The target was a SnoaL-like domain from Micrococcaceae.

Target sequence: MSVELPIAIQKAFDATNAGDSEAFVAAFAADGFINDWGRQLNGSAGIASWDQSDNIGKQASWEALSIETHGRGKYLVSIKTGGNGYNGVSPFVFTLAGDARDKIQSMVISAG

Starting antibody Fv, with VH and VL each numbered sequentially: VH: EVQLLESGGGLVQPGGSLRLSCAASGFTFSDYVMSWVRQAPGKGLEWVSAISQGRGLIYYADSVKGRFTISRDNSKNTLYLQMNSLRAEDTAVYYCAKEGLKNAYWGQGTLVTVSS VL: DIQMTQSPSSLSASVGDRVTITCRASQSVAVLVNWYQQKPGKAPKLLIYAAFFLASGVPSRFSGSGSGTDFTLTISSLQPEDFATYYCQQLQFYSGLTFGQGTKVEIK

Predicted structure:
């Protein structure tokens, strides 16, 4: 709890940690996407698919270890992932959508 | 404190074989994707191959596919590149690279010269 | 493999000039682009990661922008030590880890 997240990103964390797939998908803009090591998952359907295959469907837990900010709306969050899938620390690059910055436009996961 | 030490370069004739090694220290080797990048004299950087940490994913550039084999031994903190059927255009400095967004790091390179 | 096309291939500029280098991907790479500086005889040095973020120890005159297919490295006020060749690299591991061909920056 030592890392303060923008509300749109906090909603994705809370949904993941509560196992709430509807809330997880809802944290994204309708035309948003996830890119996982180059796998592109577009729109609510793509995001829901990734949530099942790699996230809540694997009982994932997320802990934010650090956040880096670029301007308003771009963030790199180091996330420690637990659960029945991948476990470890990965950088997640978030871009927020809308004038209010209240939805995730993209979440891009990389190594390192 | 990250260190990547390439070795195994040298002079080899076309059609020959050579095995490069990269000894890694100062980081948890098994946590990172590793790659080989080469640079021919006076030319730009060319990605050669990458290998995932423990996921078994291996990718090759088209120019080396079928001739080169990347591997790693996580217990020895070592990355390898087996180069077969070498051609003159494979002449380059070969860099070992720790891949990642913010944690990218490169060794000093080892020279491979393919010449008759 | 994703092709990365840099523009220009070389440029000459004066100390104090604003320099812009672009990189275009043959298909979307999201924000997975790093920028490197390489001086003769040395290994490349990371400048910008994930299109936007400045690497540790890199002067604030360097900045990056872009997403999808079009990316830009900017040097706001060129300094004598910025003579180098600059490379973009895309980092979609499922599509390779390809570099642009490089941009050589020369001072007039």
């Amino acid at each position: 709890m030592s890392v303060e997240l923008p509300i749109a990103i906090q909603k994705a964390f809370d949904a993941t940690n509560a196992g709430d797939s509807e809330a997880f998908v809802a944290a994204f803009a309708a035309d948003g996407f996830i890119n996982d090591w180059g796998r592109q998952l577009n729109g609510s359907a793509g995001i829901a698919s990734w949530d099942q295959s790699d996230n809540i469907g694997k009982q994932a837990s997320w802990e934010a270890l650090s956040i880096e900010t670029h301007g308003r709306g771009k963030y790199l969050v180091s996330i420690k992932t637990g659960g029945n899938g991948y476990n470890g620390v990965s950088p997640f690059v978030f871009t927020l959508a809308g004038d209010a910055r209240d939805k995730i436009q993209s979440m891009v996961i990389s190594a390192g | 404190e990250v260190q990547l030490l390439e070795s195994g370069g040298g002079l080899v004739q076309p059609g020959g074989s050579l095995r490069l090694s990269c000894a890694a220290s100062g980081f948890t080797f098994s946590d990172y994707v590793m790659s080989w990048v080469r640079q021919a004299p006076g030319k730009g950087l060319e990605w050669v191959s990458a290998i995932s940490q423990g996921r078994g994913l291996i990718y090759y550039a088209d120019s080396v596919k079928g001739r080169f084999t990347i591997s790693r031994d996580n217990s020895k903190n070592t990355l390898y590149l087996q180069m077969n059927s070498l051609r003159a255009e494979d002449t380059a400095v070969y860099y070992c690279a720790k891949e990642g967004l913010k944690n990218a790091y490169w060794g000093q390179g080892t020279l491979v010269t393919v010449s008759s | 493999d994703i092709q990365m096309t840099q523009s220009p291939s070389s440029l000459s500029a004066s100390v104090g000039d604003r320099v812009t280098i672009t990189c275009r991907a043959s298909q979307s790479v999201a924000v997975l682009v790093n920028w490197y500086q390489q001086k003769p005889g040395k290994a490349p040095k990371l400048l910008i990661y994930a299109a936007f973020f400045l690497a540790s120890g890199v002067p604030s005159r360097f900045s990056g922008s872009g997403s999808g297919t079009d990316f830009t490295l900017t040097i706001s006020s060129l300094q004598p030590e910025d003579f180098a060749t600059y490379y973009c690299q895309q980092l979609q591991f499922y599509s390779g880890l390809t570099f642009g061909q490089g941009t050589k920056v020369e001072i007039k």

All structures and outcomes here were computed, not measured.

## Step 1: VH Leu101Arg + VL Phe53Trp

VH Leu101, in CDR-H3, packed on the target's Pro91 and Ser110 and formed a backbone hydrogen bond with Ala111. VL Phe53, in CDR-L2, lay against target Glu68, His70, Tyr75 and Leu76. With both replaced, predicted engagement faded relative to the starting baseline.

VH Arg101 reached Ser66 and formed a salt bridge with Glu68 but left Ser110 and Ala111, while VL Trp53 gained Thr69 and lost Tyr75. Neither replacement could be blamed alone.

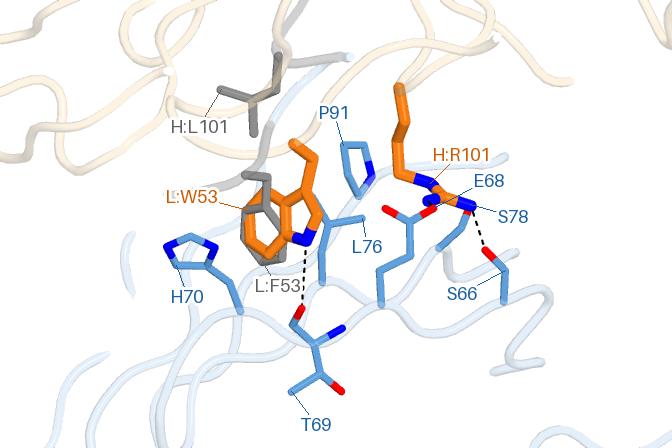
VH Leu101Arg + VL Phe53Trp near target Ser66, Glu68, His70 and Leu76, with old side chains gray, new ones orange and target residues blue. Throughout, dashed lines are the polar contacts of just the one model drawn; some don't hold up in repeat predictions, and the text doesn't count them.

## Step 2: VH Lys102Asn

VH Lys102, in CDR-H3, formed a salt bridge with target Glu68. Computationally, the asparagine variant bound less favorably than the baseline.

A neutral hydrogen bond to Glu68 remained, and neighboring VH Leu101 lost its bond to Ala111. Giving up the charge pair probably contributed.

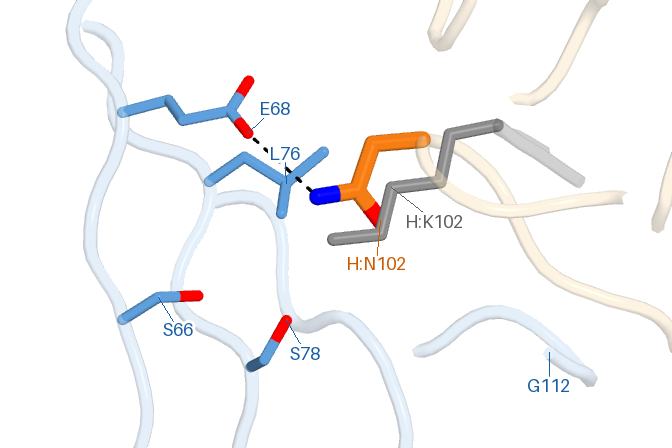
VH Lys102Asn with target Ser66, Glu68 and Leu76.

## Step 3: VL Phe53Leu

Leucine replaced the ring that covered target Glu68, His70, Tyr75 and Leu76. The variant was predicted to bind less tightly than the baseline.

Of those four, only His70 and Leu76 stayed in contact, and VL Phe52 lost its backbone hydrogen bond to His70. A branched side chain apparently covered this strand surface less well than a flat ring.

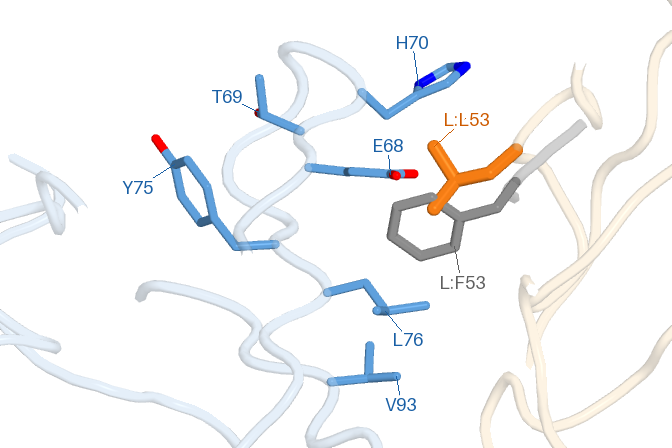
VL Phe53Leu with target Glu68, His70, Tyr75 and Leu76.

## Step 4: VH Lys102Leu

The lysine paired with target Glu68 became hydrophobic. This variant was expected to fall short of the baseline.

Leucine packed on target Leu76 but offered the carboxylate nothing. Together with the asparagine result, this suggested that Glu68 favored a positive partner.

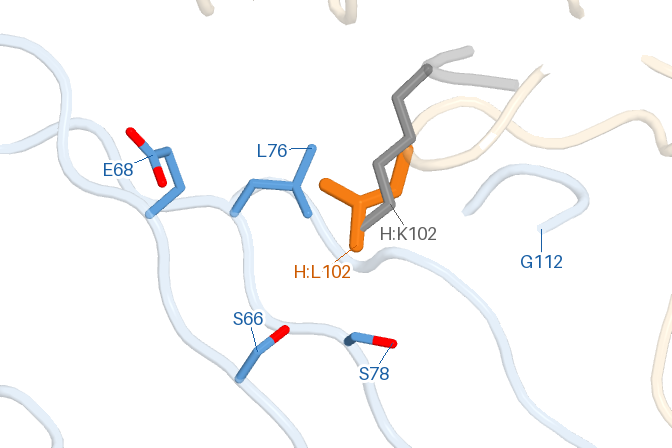
VH Lys102Leu with target Glu68, Leu76 and Ser78.

## Step 5: VL Tyr49Arg

The framework residue VL Tyr49 hydrogen-bonded to target Glu68 and packed on Leu76. With arginine there, predicted engagement intensified, and the variant became the baseline.

Arginine formed a salt bridge with Glu68, while VH Lys102 gave up its own. Position 49 was probably the better place from which to supply the charge.

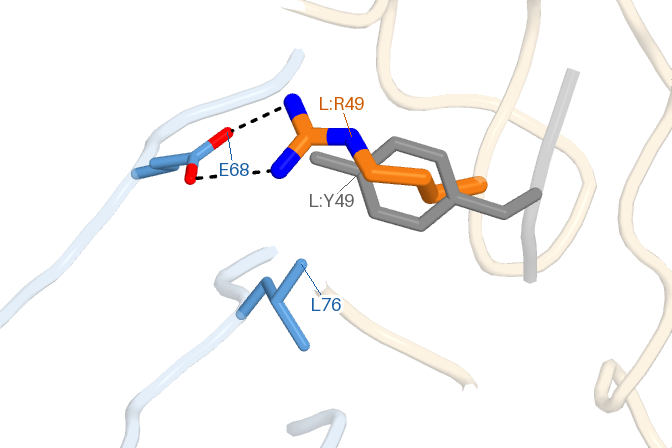
VL Tyr49Arg with target Glu68 and Leu76.

## Step 6: VH Asp31Asn + VL Gln92Asn

In the new baseline, VH Asp31 of CDR-H1 formed a salt bridge with target Lys80 and touched Val89, while VL Gln92 of CDR-L3 packed on Gly38. Computationally, the double variant bound more favorably, and both replacements were carried forward.

VH Asn31 had no stable contact, VL Asn92 stayed on Gly38, and VL Ala30 gained packing on target Asn35. These contacts did not explain the gain, and neither replacement was tested alone.

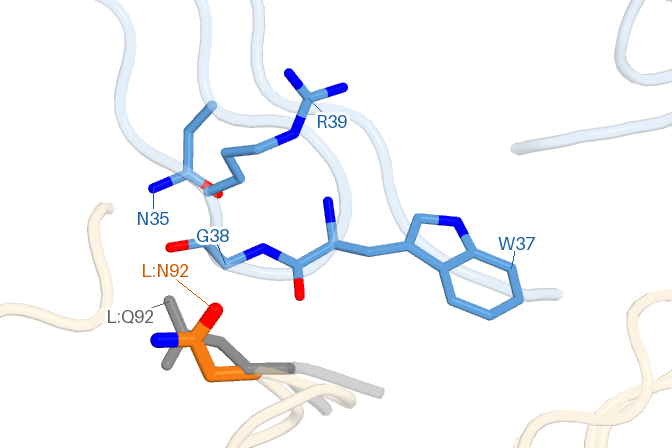
VL Gln92Asn with target Asn35, Trp37, Gly38 and Arg39.

## Step 7: VH Lys102Pro

By now VH Lys102 hydrogen-bonded to target Ser66 and Ser78 and packed on Leu76. The proline variant was predicted to bind about as well as the baseline, which was retained.

Proline made no lasting contact, and VH Leu101 left Ser110 and Ala111, while CDR-H1 gained contacts with target Val89. The lysine had probably become dispensable once VL Arg49 served Glu68.

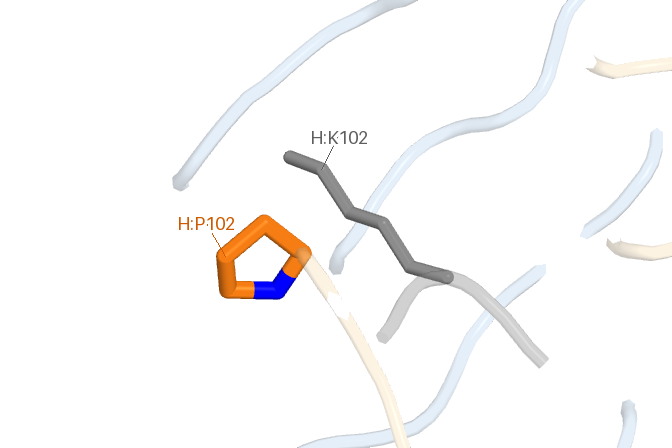
VH Lys102Pro, with the old binder laid onto the new pose and no target residue close enough to draw.

## Step 8: VL Leu32Trp

VL Leu32, in CDR-L1, packed on target Val108. Given tryptophan, the variant was expected to fall far short of the baseline.

The indole touched Pro91, Val93, Val108, Ile109 and Ser110, but the binder shifted and VH lost its contacts with target residues 110 to 112. The ring was probably too bulky for the original fit, so wider contact brought no benefit.

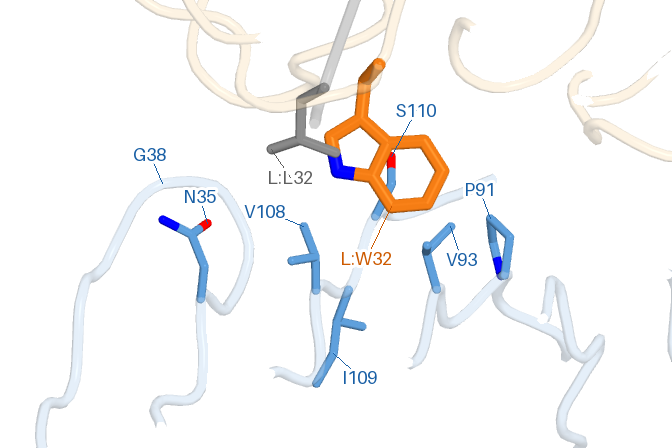
VL Leu32Trp with target Pro91, Val93, Val108 and Ser110.

## Step 9: VL Phe53Met

In this baseline, VL Phe53 spanned target Glu68, Thr69, His70, Lys74, Tyr75 and Leu76. With methionine, predicted engagement weakened.

Only Glu68, His70 and Leu76 remained in contact, and the pose moved, drawing VH away from target residues 110 to 112. A flexible hydrophobic chain seemed a poor substitute for the broad ring.

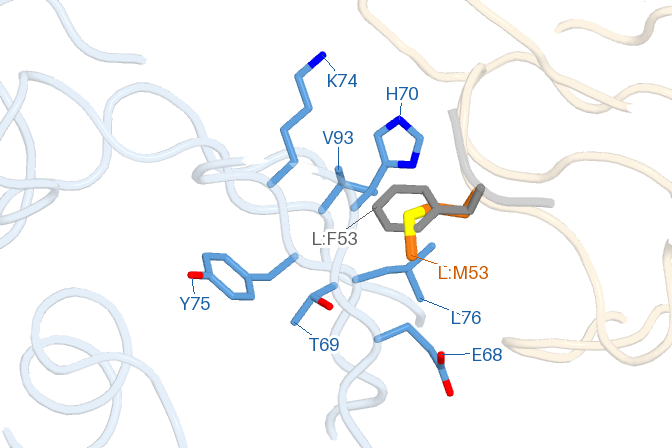
VL Phe53Met with target Glu68, His70, Tyr75 and Leu76.

## Step 10: VL Phe53Tyr

This replacement added a hydroxyl to the ring lying across the same target patch. Computationally, the variant compared unfavorably with the baseline.

Tyrosine kept Glu68, Thr69, His70 and Leu76 but lost Lys74 and Tyr75, and the binder shifted again. The hydroxyl found no hydrogen-bond partner on the target, so aromaticity alone was apparently insufficient.

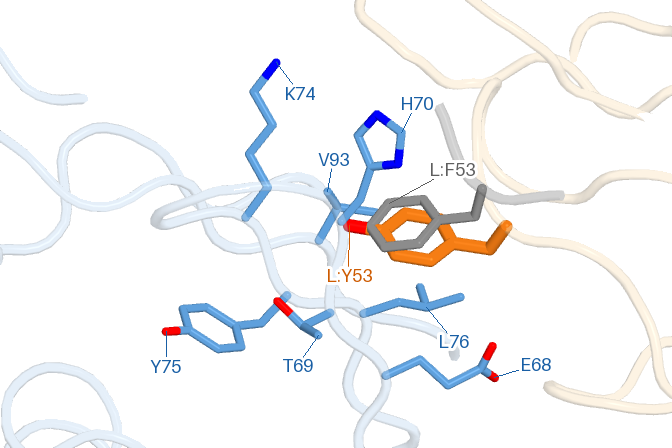
VL Phe53Tyr with target Thr69, His70, Lys74 and Tyr75.

## Step 11: VL Phe53His

A smaller, more polar ring replaced the phenyl spanning target Glu68 to Leu76. The variant was predicted to bind far less tightly than the baseline.

Histidine touched only His70 and Leu76, in another displaced pose. Leucine had kept the same pair at less cost, though on an earlier baseline, so polarity probably compounded the lost coverage.

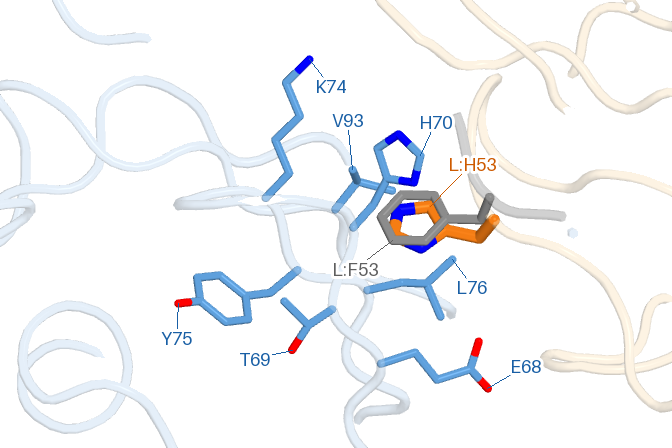
VL Phe53His with target His70, Tyr75 and Leu76.

## Step 12: VL Arg49Trp

VL Arg49 held the salt bridge with target Glu68. With tryptophan in its place, the variant was expected to fall far below the baseline.

The complex could not be modelled reliably, leaving the new contacts uncertain. Lost charge and added bulk were both plausible causes.

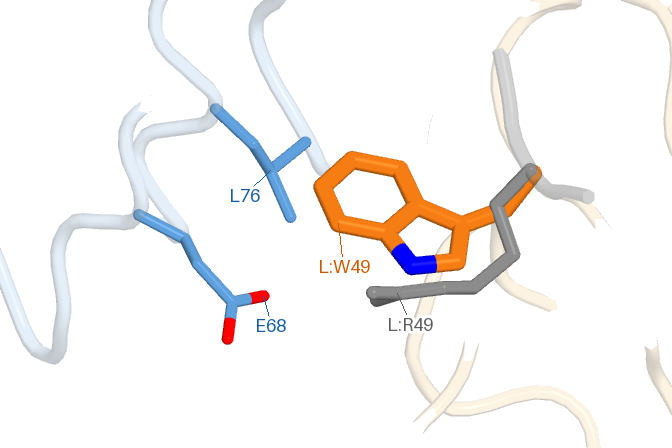
VL Arg49Trp with target Glu68 and Leu76.

## Step 13: VH Tyr32Arg

VH Tyr32, in CDR-H1, packed on the target's last residue, Gly112. With arginine, predicted engagement strengthened, and this variant became the baseline.

Arginine only grazed target Val89 and formed no salt bridge, so its contacts left the improvement unexplained.

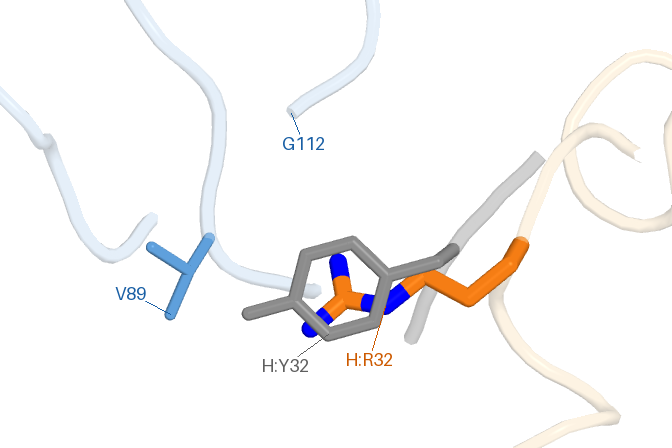
VH Tyr32Arg with target Val89 and Gly112.

## Step 14: VH Val33Tyr + VL Phe53Tyr

VH Val33, in CDR-H1, packed on target Trp37 and Ala111, and VL Phe53 still covered its patch around His70. Computationally, the double variant bound less favorably than the baseline.

VH Tyr33 traded Trp37 for Gly112, and CDR-H3 lost its backbone bonds to Ala111 and Gly112. VL Tyr53 again missed Lys74 and Tyr75. Since that replacement had already been unfavorable alone, the effect of VH Val33Tyr remained unresolved.

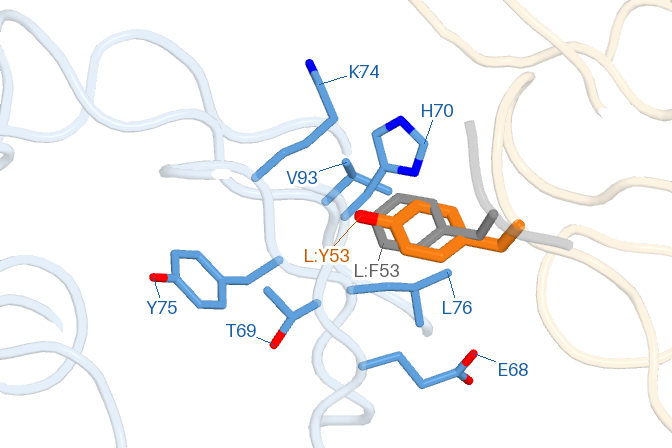
VL Phe53Tyr with target His70, Lys74, Tyr75 and Leu76.

## Step 15: VH Leu101Ile + VL Leu91Tyr

VH Leu101 packed on target Ser110 and bonded to the Ala111 backbone, while VL Leu91, in CDR-L3, only brushed Trp37 and Ser110. The variant was predicted to bind far less tightly than the baseline.

VH Ile101 lay against Ser78 instead, VL Tyr91 packed on Ser110, and the CDR-H3 backbone bonds to Ala111 and Gly112 disappeared. Either isoleucine's branching near the backbone or tyrosine's bulk could have disturbed the loop.

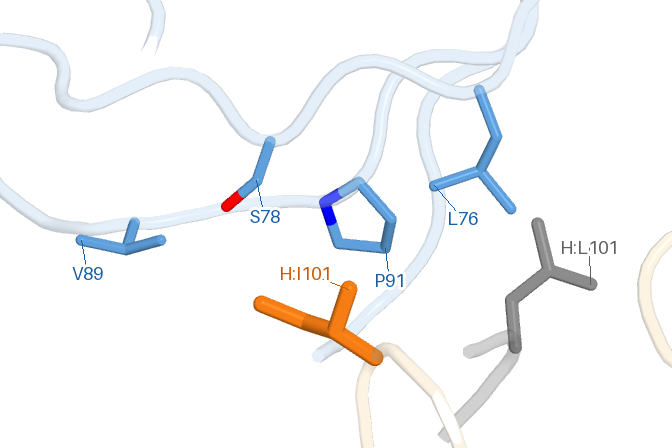
VH Leu101Ile with target Leu76, Ser78, Val89 and Pro91, the old binder laid onto the new pose.

## What the predictions favored

The best design came from step 13 and carried VH Asp31Asn + VH Tyr32Arg + VL Tyr49Arg + VL Gln92Asn. Its interface was modelled with confidence, and it was predicted to bind far better than the starting design.

Final sequence: VH: EVQLLESGGGLVQPGGSLRLSCAASGFTFSNRVMSWVRQAPGKGLEWVSAISQGRGLIYYADSVKGRFTISRDNSKNTLYLQMNSLRAEDTAVYYCAKEGLKNAYWGQGTLVTVSS VL: DIQMTQSPSSLSASVGDRVTITCRASQSVAVLVNWYQQKPGKAPKLLIRAAFFLASGVPSRFSGSGSGTDFTLTISSLQPEDFATYYCQQLNFYSGLTFGQGTKVEIK

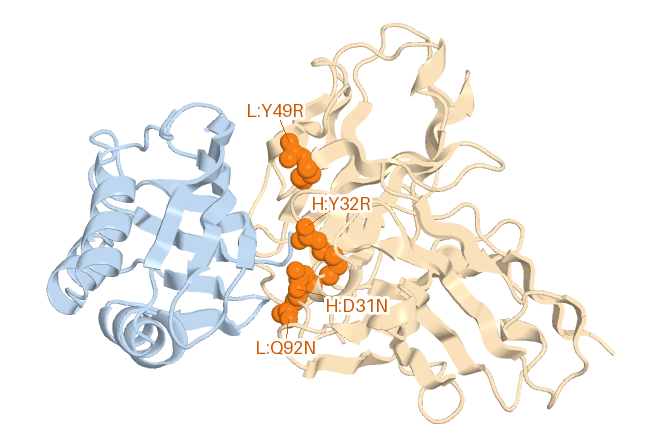
The whole final complex, with the target pale blue, the binder pale orange and side chains that differ from the start shown as orange spheres.

The predictions favored a positive partner for target Glu68, best supplied by arginine at VL 49, after which VH 102 tolerated proline. The target patch around His70, Tyr75 and Leu76 favored phenylalanine at VL 53, and Val108 suited leucine over tryptophan at VL 32. Arginine was preferred to tyrosine at VH 32, and the asparagines at VH 31 and VL 92 were supported only as a pair.

The rest of the modelled interface was less directly tested. VH Val33, Ser52, Arg55 and Leu57 joined VL Phe93 and Tyr94 in packing around target Trp37, with VH Arg55 also pairing with Asp36. VL Phe52 lay on His70 and Lys74, while VH Leu101 and Asn103 held the target's end through backbone hydrogen bonds.

The changes to avoid, by these predictions, were tryptophan at VL 32 or 49, smaller or more polar residues at VL 53, and anything leaving Glu68 without a positive partner.